# Designing a minibinder against glucosamine 6-phosphate N-acetyltransferase

The surface covered on the target, a chordate glucosamine 6-phosphate N-acetyltransferase, combined strands offering backbone hydrogen bonds with helices and loops bearing hydrophobic and charged side chains. A 66-residue minibinder met it with three helices and the loop between helices 2 and 3.

Target sequence: MSPPSGMLLDETPLFDPSLLQDLDWSSNMVSFSPPVSPSQPGEGLVLRPLCPADLDRGYYKVLSQLTVAGDVTKEQFRASFEHMKRTGDYYVIVVEDANLGQIVATATLIIEHKFIHSCAKRGRIEEVVVSDVCRGKQLGKLLVSALTLLSKKLQCYKITLECSQKNVEFYKKFGYTASNETYMERRFFD

Starting binder: NSRDEFFLPLWIEAAGGSSREALYRFARRHLRLHERNARDPDFVAASTEAEEEAAALRRLLRRLRQ

In silico complex, binder last:
Amino acid sequence: MSPPSGMLLDETPLFDPSLLQDLDWSSNMVSFSPPVSPSQPGEGLVLRPLCPADLDRGYYKVLSQLTVAGDVTKEQFRASFEHMKRTGDYYVIVVEDANLGQIVATATLIIEHKFIHSCAKRGRIEEVVVSDVCRGKQLGKLLVSALTLLSKKLQCYKITLECSQKNVEFYKKFGYTASNETYMERRFFD
Amino acid sequence: NSRDEFFLPLWIEAAGGSSREALYRFARRHLRLHERNARDPDFVAASTEAEEEAAALRRLLRRLRQ
């Protein structure tokens, strides 16, 4: 039964979902107990690309657990989604709880094109958030493993992230090494 | 502090206004979320944004108590 006009959910994926399905999961450096994978992320859970309908599935409720996310209109969200989809170097993934119809986790991979190393690419992971209603189900490991392998599949020469000191040992399990370099930032405001 | 100036308008929006009471209530609630997440081994983030916001919220709460 289709909903009335204006209630149709836009399920357009940000990127080709087969990129997640075709990951070489056997090359994963971490173990899962019980076993989980992109195609079987856990009972009642679906791992997939972000879609516009996720705004109505609590996507911003999950993001707000990382930091204040702001009041975002449908128009703002769709404009950002369309920009990222057109650019093609944004890989935002979500975990949906199909029983609740709600997003319970997300992570972002951004591809940076370089001129060095013969016009190479590098990946950057950002904004890995598992909702507090869905902790203890290995979702952080699943998301990081999926995006790490995706970066390799996309032929990035390296993948980077920043994290607090308390998470360094977690990321080392995936083959990351801590850098001696300092992350520098400058915030703009009005 | 430029972090505090960056966050303040976002906090006012999230709190539903700039009254001392509304902002104080939001800041306490939001800081407790960050403190809980800081202790949660499943909160892995790939970001320092939560820690930076928590520090900024602590500074805000000190000012609101004056």
């Amino acid at each position: 039964m289709s909903p009335p006009s204006g209630m149709l959910l836009d399920e357009t994926p940000l990127f080709d979902p087969s990129l997640l399905q075709d990951l070489d999961w056997s090359s994963n450096m971490v173990s899962f107990s019980p076993p989980v994978s992109p195609s079987q992320p856990g009972e009642g859970l679906v791992l997939r690309p972000l879609c516009p309908a996720d705004l109505d599935r609590g996507y911003y409720k999950v993001l707000s657990q990382l930091t204040v996310a702001g009041d975002v209109t449908k128009e703002q969200f769709r404009a950002s989604f369309e920009h990222m989809k057109r650019t093609g170097d944004y890989y935002v993934i979500v975990v949906e709880d199909a029983n609740l119809g709600q997003i319970v986790a997300t992570a972002t991979l951004i591809i940076e094109h370089k001129f060095i190393h013969s016009c190479a690419k590098r990946g950057r992971i950002e904004e890995v958030v598992v909702s507090d209603v869905c902790r203890g189900k290995q979702l952080g490991k699943l998301l990081v493993s999926a995006l790490t392998l995706l970066s390799k599949k996309l032929q990035c020469y390296k993948i980077t992230l920043e994290c607090s000191q308390k998470n360094v040992e977690f990321y080392k399990k995936f083959g990351y090494t801590a850098s001696n370099e300092t992350y520098m930032e400058r915030r703009f405001f009005d | 502090n430029s972090r505090d100036e960056f966050f303040l308008p976002l906090w006012i929006e999230a709190a539903g206004g700039s009254s001392r009471e509304a902002l104080y209530r939001f800041a306490r609630r939001h800081l407790r979320l960050h403190e809980r997440n800081a202790r949660d081994p499943d909160f892995v983030a790939a970001s320092t944004e939560a820690e930076e916001e928590a520090a900024a919220l602590r500074r805000l709460l000190r000012r609101l108590r004056q």

Binding was never measured; all structures and outcomes here came from a predictive model. Each mutant was built on the current lead, the best design so far, and compared with it. Every replacement was in the binder.

1. S2->G and E5->Q changed two helix 1 residues that rested on target F189. Relative to the starting design, predicted binding stayed about the same, and neither replacement was kept. Q5 still lay against F189 while G2 only grazed it, suggesting that neither the serine side chain nor the glutamate's charge mattered much.

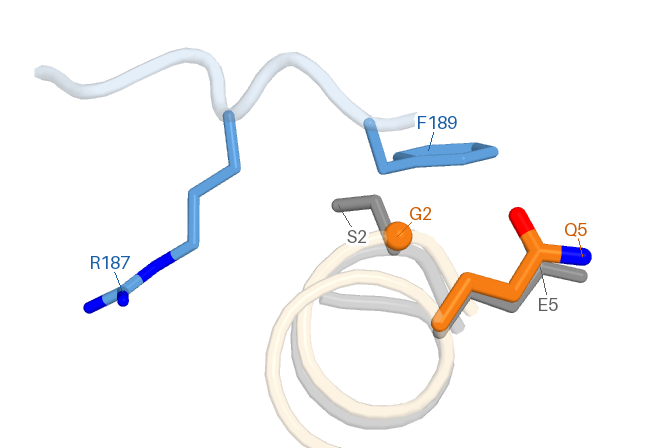
S2->G and E5->Q near target R187 and F189, with old side chains gray, new ones orange and target residues blue. These views use one predicted model apiece and draw its polar contacts as dashes; some don't hold up in repeat predictions, and the text doesn't count them.

2. This mutant combined R36->Y, D42->Y, A46->F and E52->L. R36 brushed target D132, loop residue D42 met target R135 and G136, A46 nestled against target I125, E126 and V128, and E52 formed a salt bridge with target R187. With these applied, contact was expected to weaken greatly. The binder could not be placed reliably; one possibility is that phenylalanine overfilled the alanine's space.

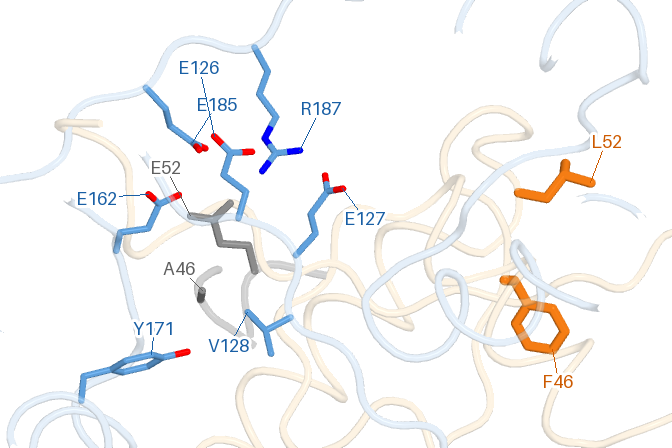
A46->F and E52->L, laid onto the earlier pose, near target E126, V128, Y171 and R187.

3. F43->W enlarged a loop residue lying on target L66, while E53->K reversed the charge of a helix 3 residue hydrogen-bonded to target T67 and the V68 backbone. The modelled interaction suffered badly. No dependable arrangement emerged, so crowding by tryptophan and loss of a hydrogen-bond acceptor both remained conjectures.

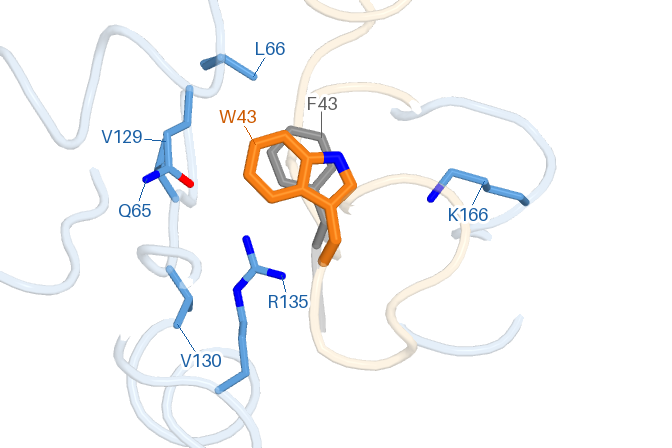
F43->W beside target Q65, L66, V129 and R135.

4. E5->A and W11->F shrank helix 1 side chains that touched target F189 and V68, respectively. The pair was predicted to disfavor binding. Both new residues kept those partners, but binder F7 and L10 left V68. A loosened hydrophobic cluster may have outweighed the fresh contacts made by the binder's loop.

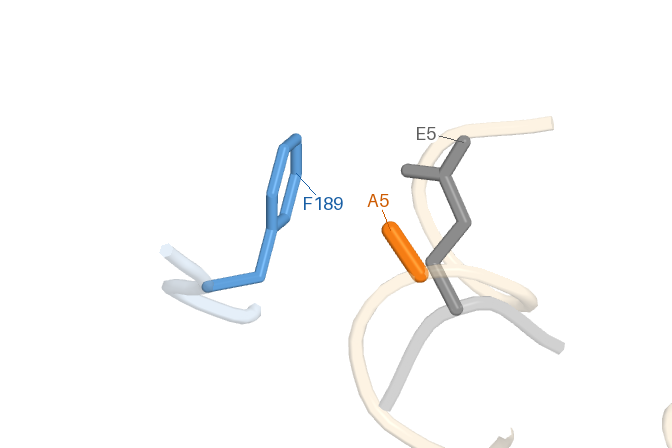
E5->A beside target F189.

5. D42->T altered the loop residue that leaned on target R135 and bonded to the G136 backbone, and E52->K altered a helix 3 partner of target R187. Together they rendered the binder far less potent in the prediction. Its placement was uncertain, though lysine might repel R187, and threonine might miss the aspartate's hydrogen bond.

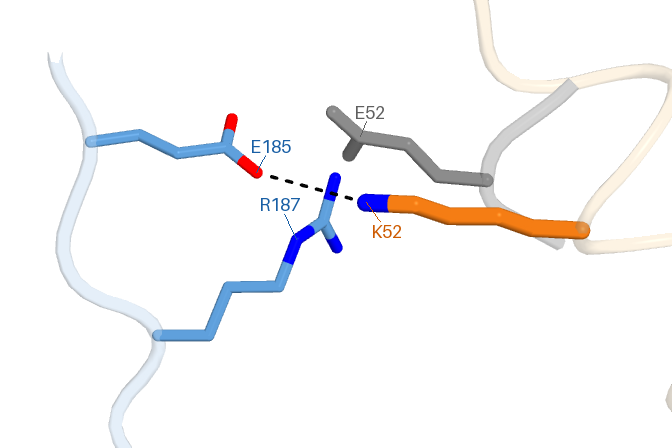
E52->K near target E185 and R187.

6. Next came R3->E, F43->M, V44->I and E49->R. R3 and E49 formed salt bridges with target E185 and R187, respectively; F43 touched target L66, and V44 target V128 and F170. Against the current lead, computed binding deteriorated. M43 moved to target V129, and I44 touched more residues but lost its backbone bond to target N167. E3 paired with R187 yet sat near E185, and R49 faced R187, so repulsion between like charges plausibly contributed.

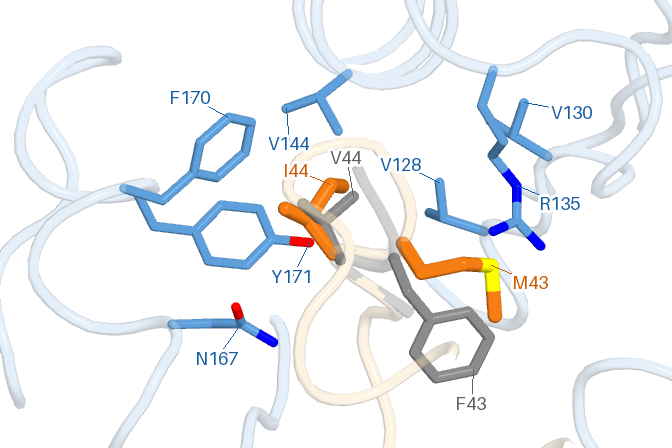
V44->I and F43->M among target V128, N167, F170 and Y171.

7. F7->I, L10->Y, H34->S and E52->S spanned all three helices. F7 and L10 covered target V68, H34 skimmed target Q65 to T67, and E52 paired with target R187. With these replacements, contact was expected to weaken sharply. The model settled on no clear complex, leaving no contacts to explain the loss.

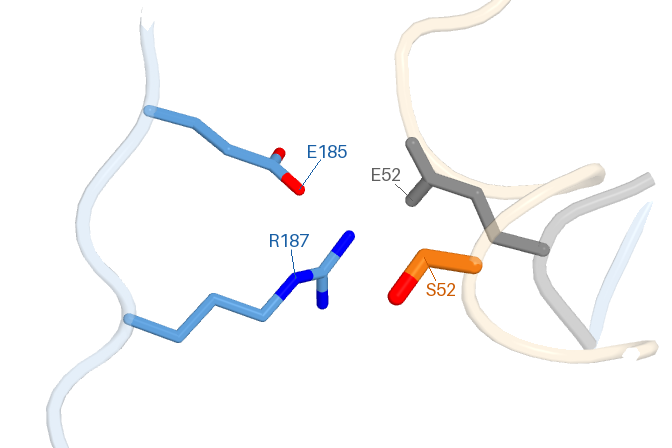
E52->S near target E185 and R187.

8. R36->I replaced a helix 2 residue that hardly reached target D132, and A45->V a loop residue whose backbone bonded to those of target E127 and V128. The predicted interaction suffered. The binder's position was unresolved, but a branched side chain could have hindered the close approach that backbone pairing requires.

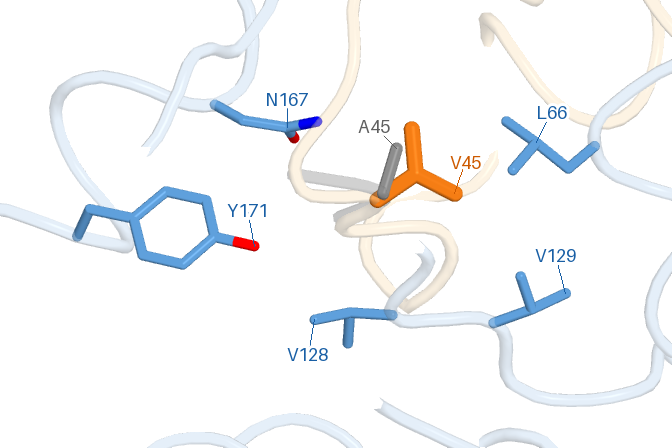
A45->V among target L66, V128, N167 and Y171.

9. L10->Y changed a helix 1 contact with target V68, and T48->L a loop residue that only brushed target E162, C163 and S164. The pair favored binding in the model, and this mutant became the current lead. L48 settled against all three and target Y183, while Y10 kept V68 and reached target G70, although binder W11 left V68. Fuller packing probably helped, but neither replacement was tested alone.

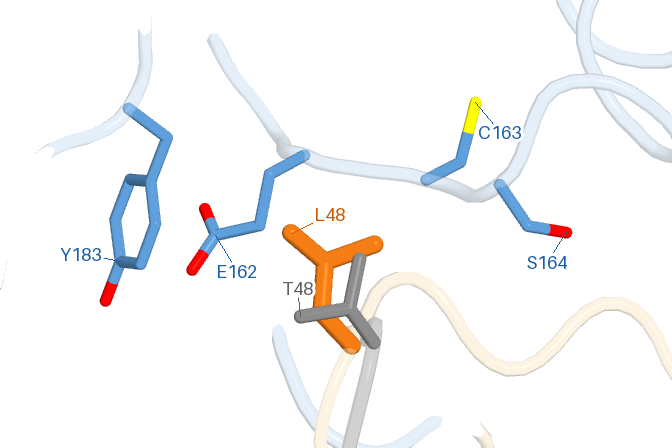
T48->L beside target E162, C163, S164 and Y183.

10. N37->L and D40->F made two polar residues hydrophobic. N37, in helix 2, hydrogen-bonded to target R135 and the Q65 backbone; D40, in the loop, formed a salt bridge with R135. The replacements were predicted to render the binder much less potent. No trustworthy complex resulted, perhaps because the arginine had lost polar partners that nonpolar side chains cannot imitate.

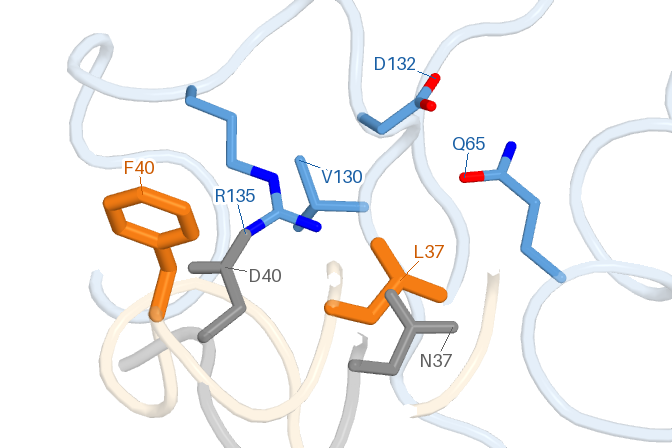
N37->L and D40->F near target Q65, D132 and R135.

11. V44->R and A45->E put charges into the loop. V44 sat against target V128, N167 and F170, and A45 paired with the backbone of target E127 and V128. Relative to the current lead, predicted binding deteriorated severely. The model could not position the binder with confidence; long charged side chains probably suited this close, partly hydrophobic site poorly.

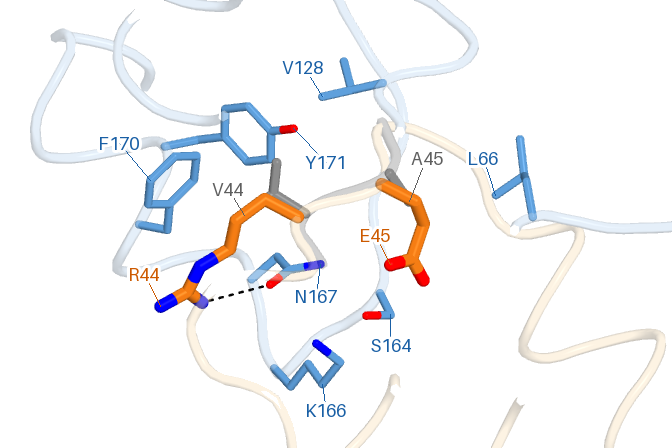
V44->R and A45->E among target V128, N167, F170 and Y171.

12. F7->R replaced a helix 1 ring lying on target V68 and R187, and E49->L a helix 3 acid that touched target T67 and paired with R187. With both applied, contact was expected to weaken greatly. The geometry remained uncertain, but adding a positive charge near R187 while removing a negative one was a plausible cause.

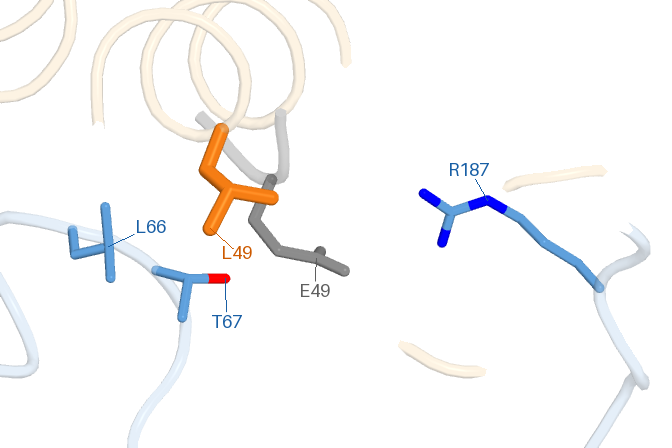
E49->L near target L66, T67 and R187.

13. This mutant carried E5->S, R29->E, H30->R and E52->V. E5 touched target F189, R29 had no stable partner, H30 grazed target S64, T67 and V68, and E52 lay near target E185 while pairing with R187. The modelled interaction benefited, and all four entered the current lead. From helix 2, R30 bonded to the backbone of S64 and T67; binder E49 gained a bond to T67 as binder E53 lost its own. Arginine's reach toward backbone carbonyls may have helped, though its share was not isolated. V52 scarcely met R187, so that salt bridge appeared dispensable here.

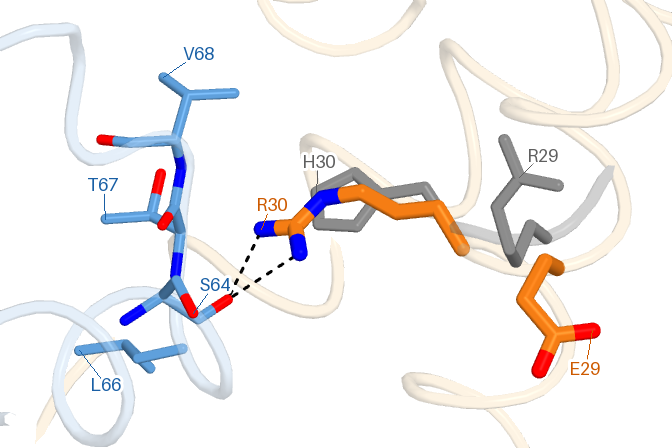
H30->R and R29->E with target S64, L66, T67 and V68.

14. R3->Q changed a helix 1 residue salt-bridged to target E185, and L33->M a helix 2 residue resting on target Q65. They rendered the binder more potent in the prediction, and both were carried forward. Q3 hydrogen-bonded to E185, M33 kept Q65, and binder E49 gained contact with target L66. Flexible methionine or a neutral partner for E185 may have fitted better, but these modest contact changes did not settle why.

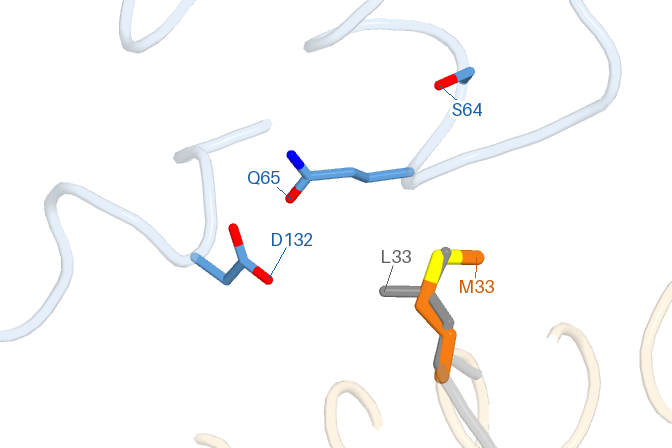
L33->M beside target S64, Q65 and D132.

15. S5->P, F7->I, E13->I and R30->N came together. The first three positions touched target F189, V68 and D71, respectively, and R30 bonded to the backbone of target S64 and T67. Compared with the current lead, computed binding deteriorated greatly. P5 kept F189, but I7, I13 and N30 made no lasting contact, and binder S2, Q3 and F6 also lost interactions. Asparagine was probably too short, and proline may have disturbed helix 1.

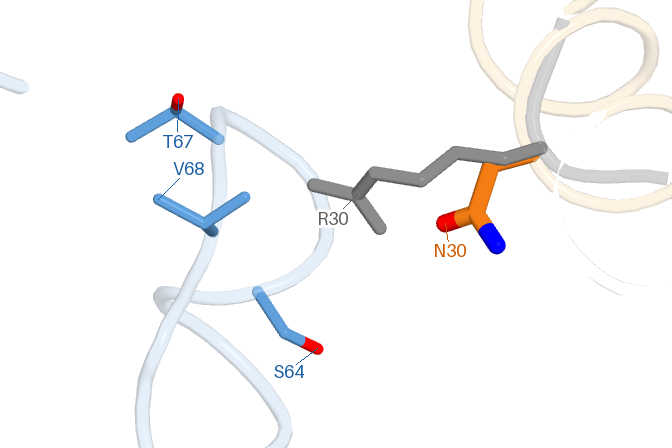
R30->N near target S64, T67 and V68.

16. V44->A trimmed the loop side chain lodged against target V128, F170 and Y171, while E51->I replaced a helix 3 residue hydrogen-bonded to target S164. With these in place, contact was expected to weaken sharply. A44 retained its backbone bonds but packed only against F170, and I51 touched S164 without bonding. An underfilled hydrophobic site and the missing hydrogen bond could each have contributed.

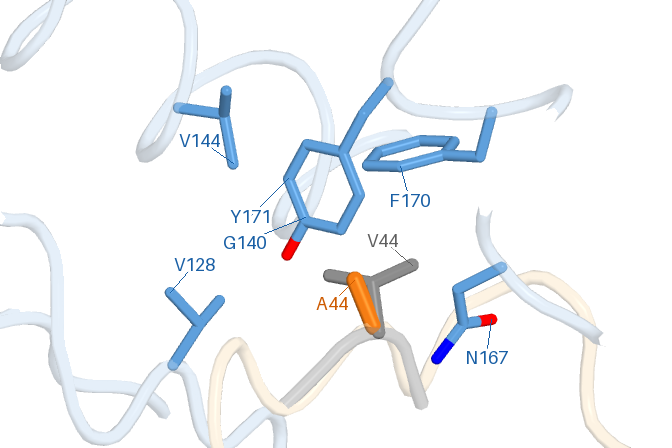
V44->A among target V128, N167, F170 and Y171.

17. F6->I replaced a helix 1 ring lying against target R187, and A38->N a helix 2 residue just reaching target K166. The predicted interaction suffered. The N38 backbone bonded to K166, but I6 lay on target F189 instead, and binder Q3 lost its bond to target E185. A flat ring against the arginine may have helped hold helix 1 in position.

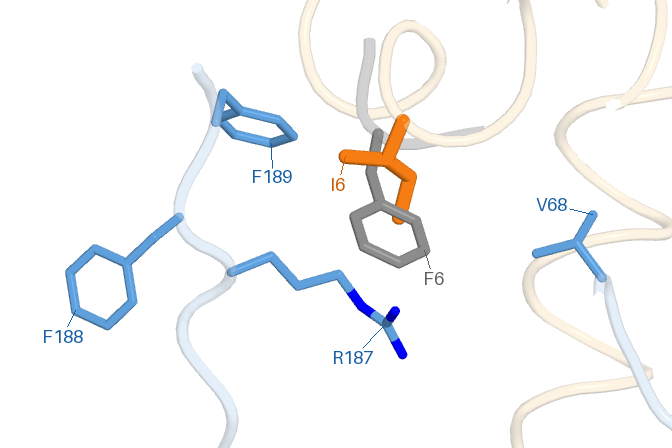
F6->I near target V68, R187, F188 and F189.

18. N37->Q lengthened the side chain bonded to target Q65 and R135, and E53->P changed a helix 3 residue that now only skimmed target L66, T67 and V68. The pair was predicted to disfavor binding strongly. No reliable placement was found; glutamine might have misaligned the hydrogen bonds, or proline might have distorted the helix.

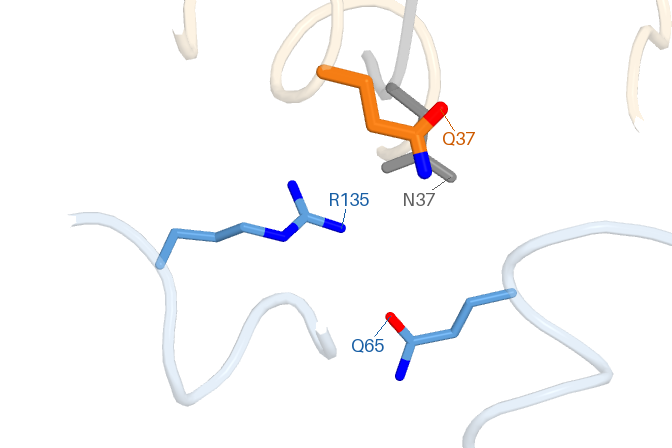
N37->Q beside target Q65 and R135.

The best design overall was mutant 14, carrying R3->Q, E5->S, L10->Y, R29->E, H30->R, L33->M, T48->L and E52->V. Its predicted binding was far better than that of the starting design, and its interface was modelled with confidence.

Final binder: NSQDSFFLPYWIEAAGGSSREALYRFARERLRMHERNARDPDFVAASLEAEVEAAALRRLLRRLRQ

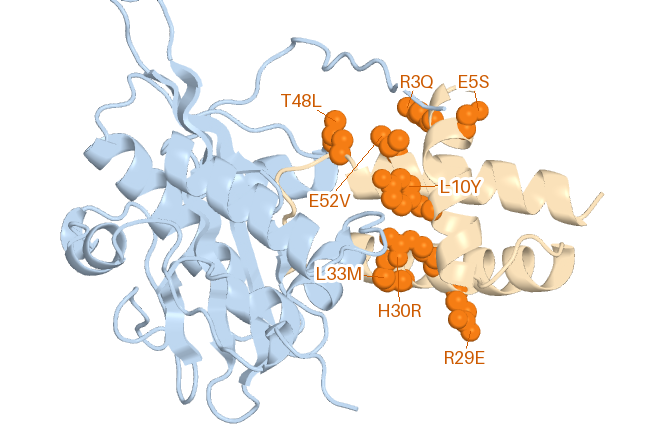
The whole final complex, with the target pale blue, the binder pale orange and side chains that differ from the start as orange spheres.

Because replacements always came in groups, preferences at single positions remained inferences. The predictions favored a binder loop that paired its backbone with target E127, V128 and E162, using small residues at A45, A46 and S47. Around these they favored hydrophobic side chains: F43 on target L66, a medium-sized V44 against target V128, F170 and Y171, and L48 reaching target Y183.

Elsewhere, the favored binder offered aromatic F6 to target R187, and F7 and Y10 to target V68. Its polar anchors were N37, D40 and D42 around target R135, a long donor at R30 for the backbone of target S64 and T67, acidic E49 for target R187, and E51 for target S164. Binder positions 3, 5 and 52 did not need a charge. The predictions argued against bulk or charge at binder positions 44 to 46, shrinking V44, removing helix 1's rings, stripping polar partners from target R135, adding positive charge near target R187, and putting proline in the helices.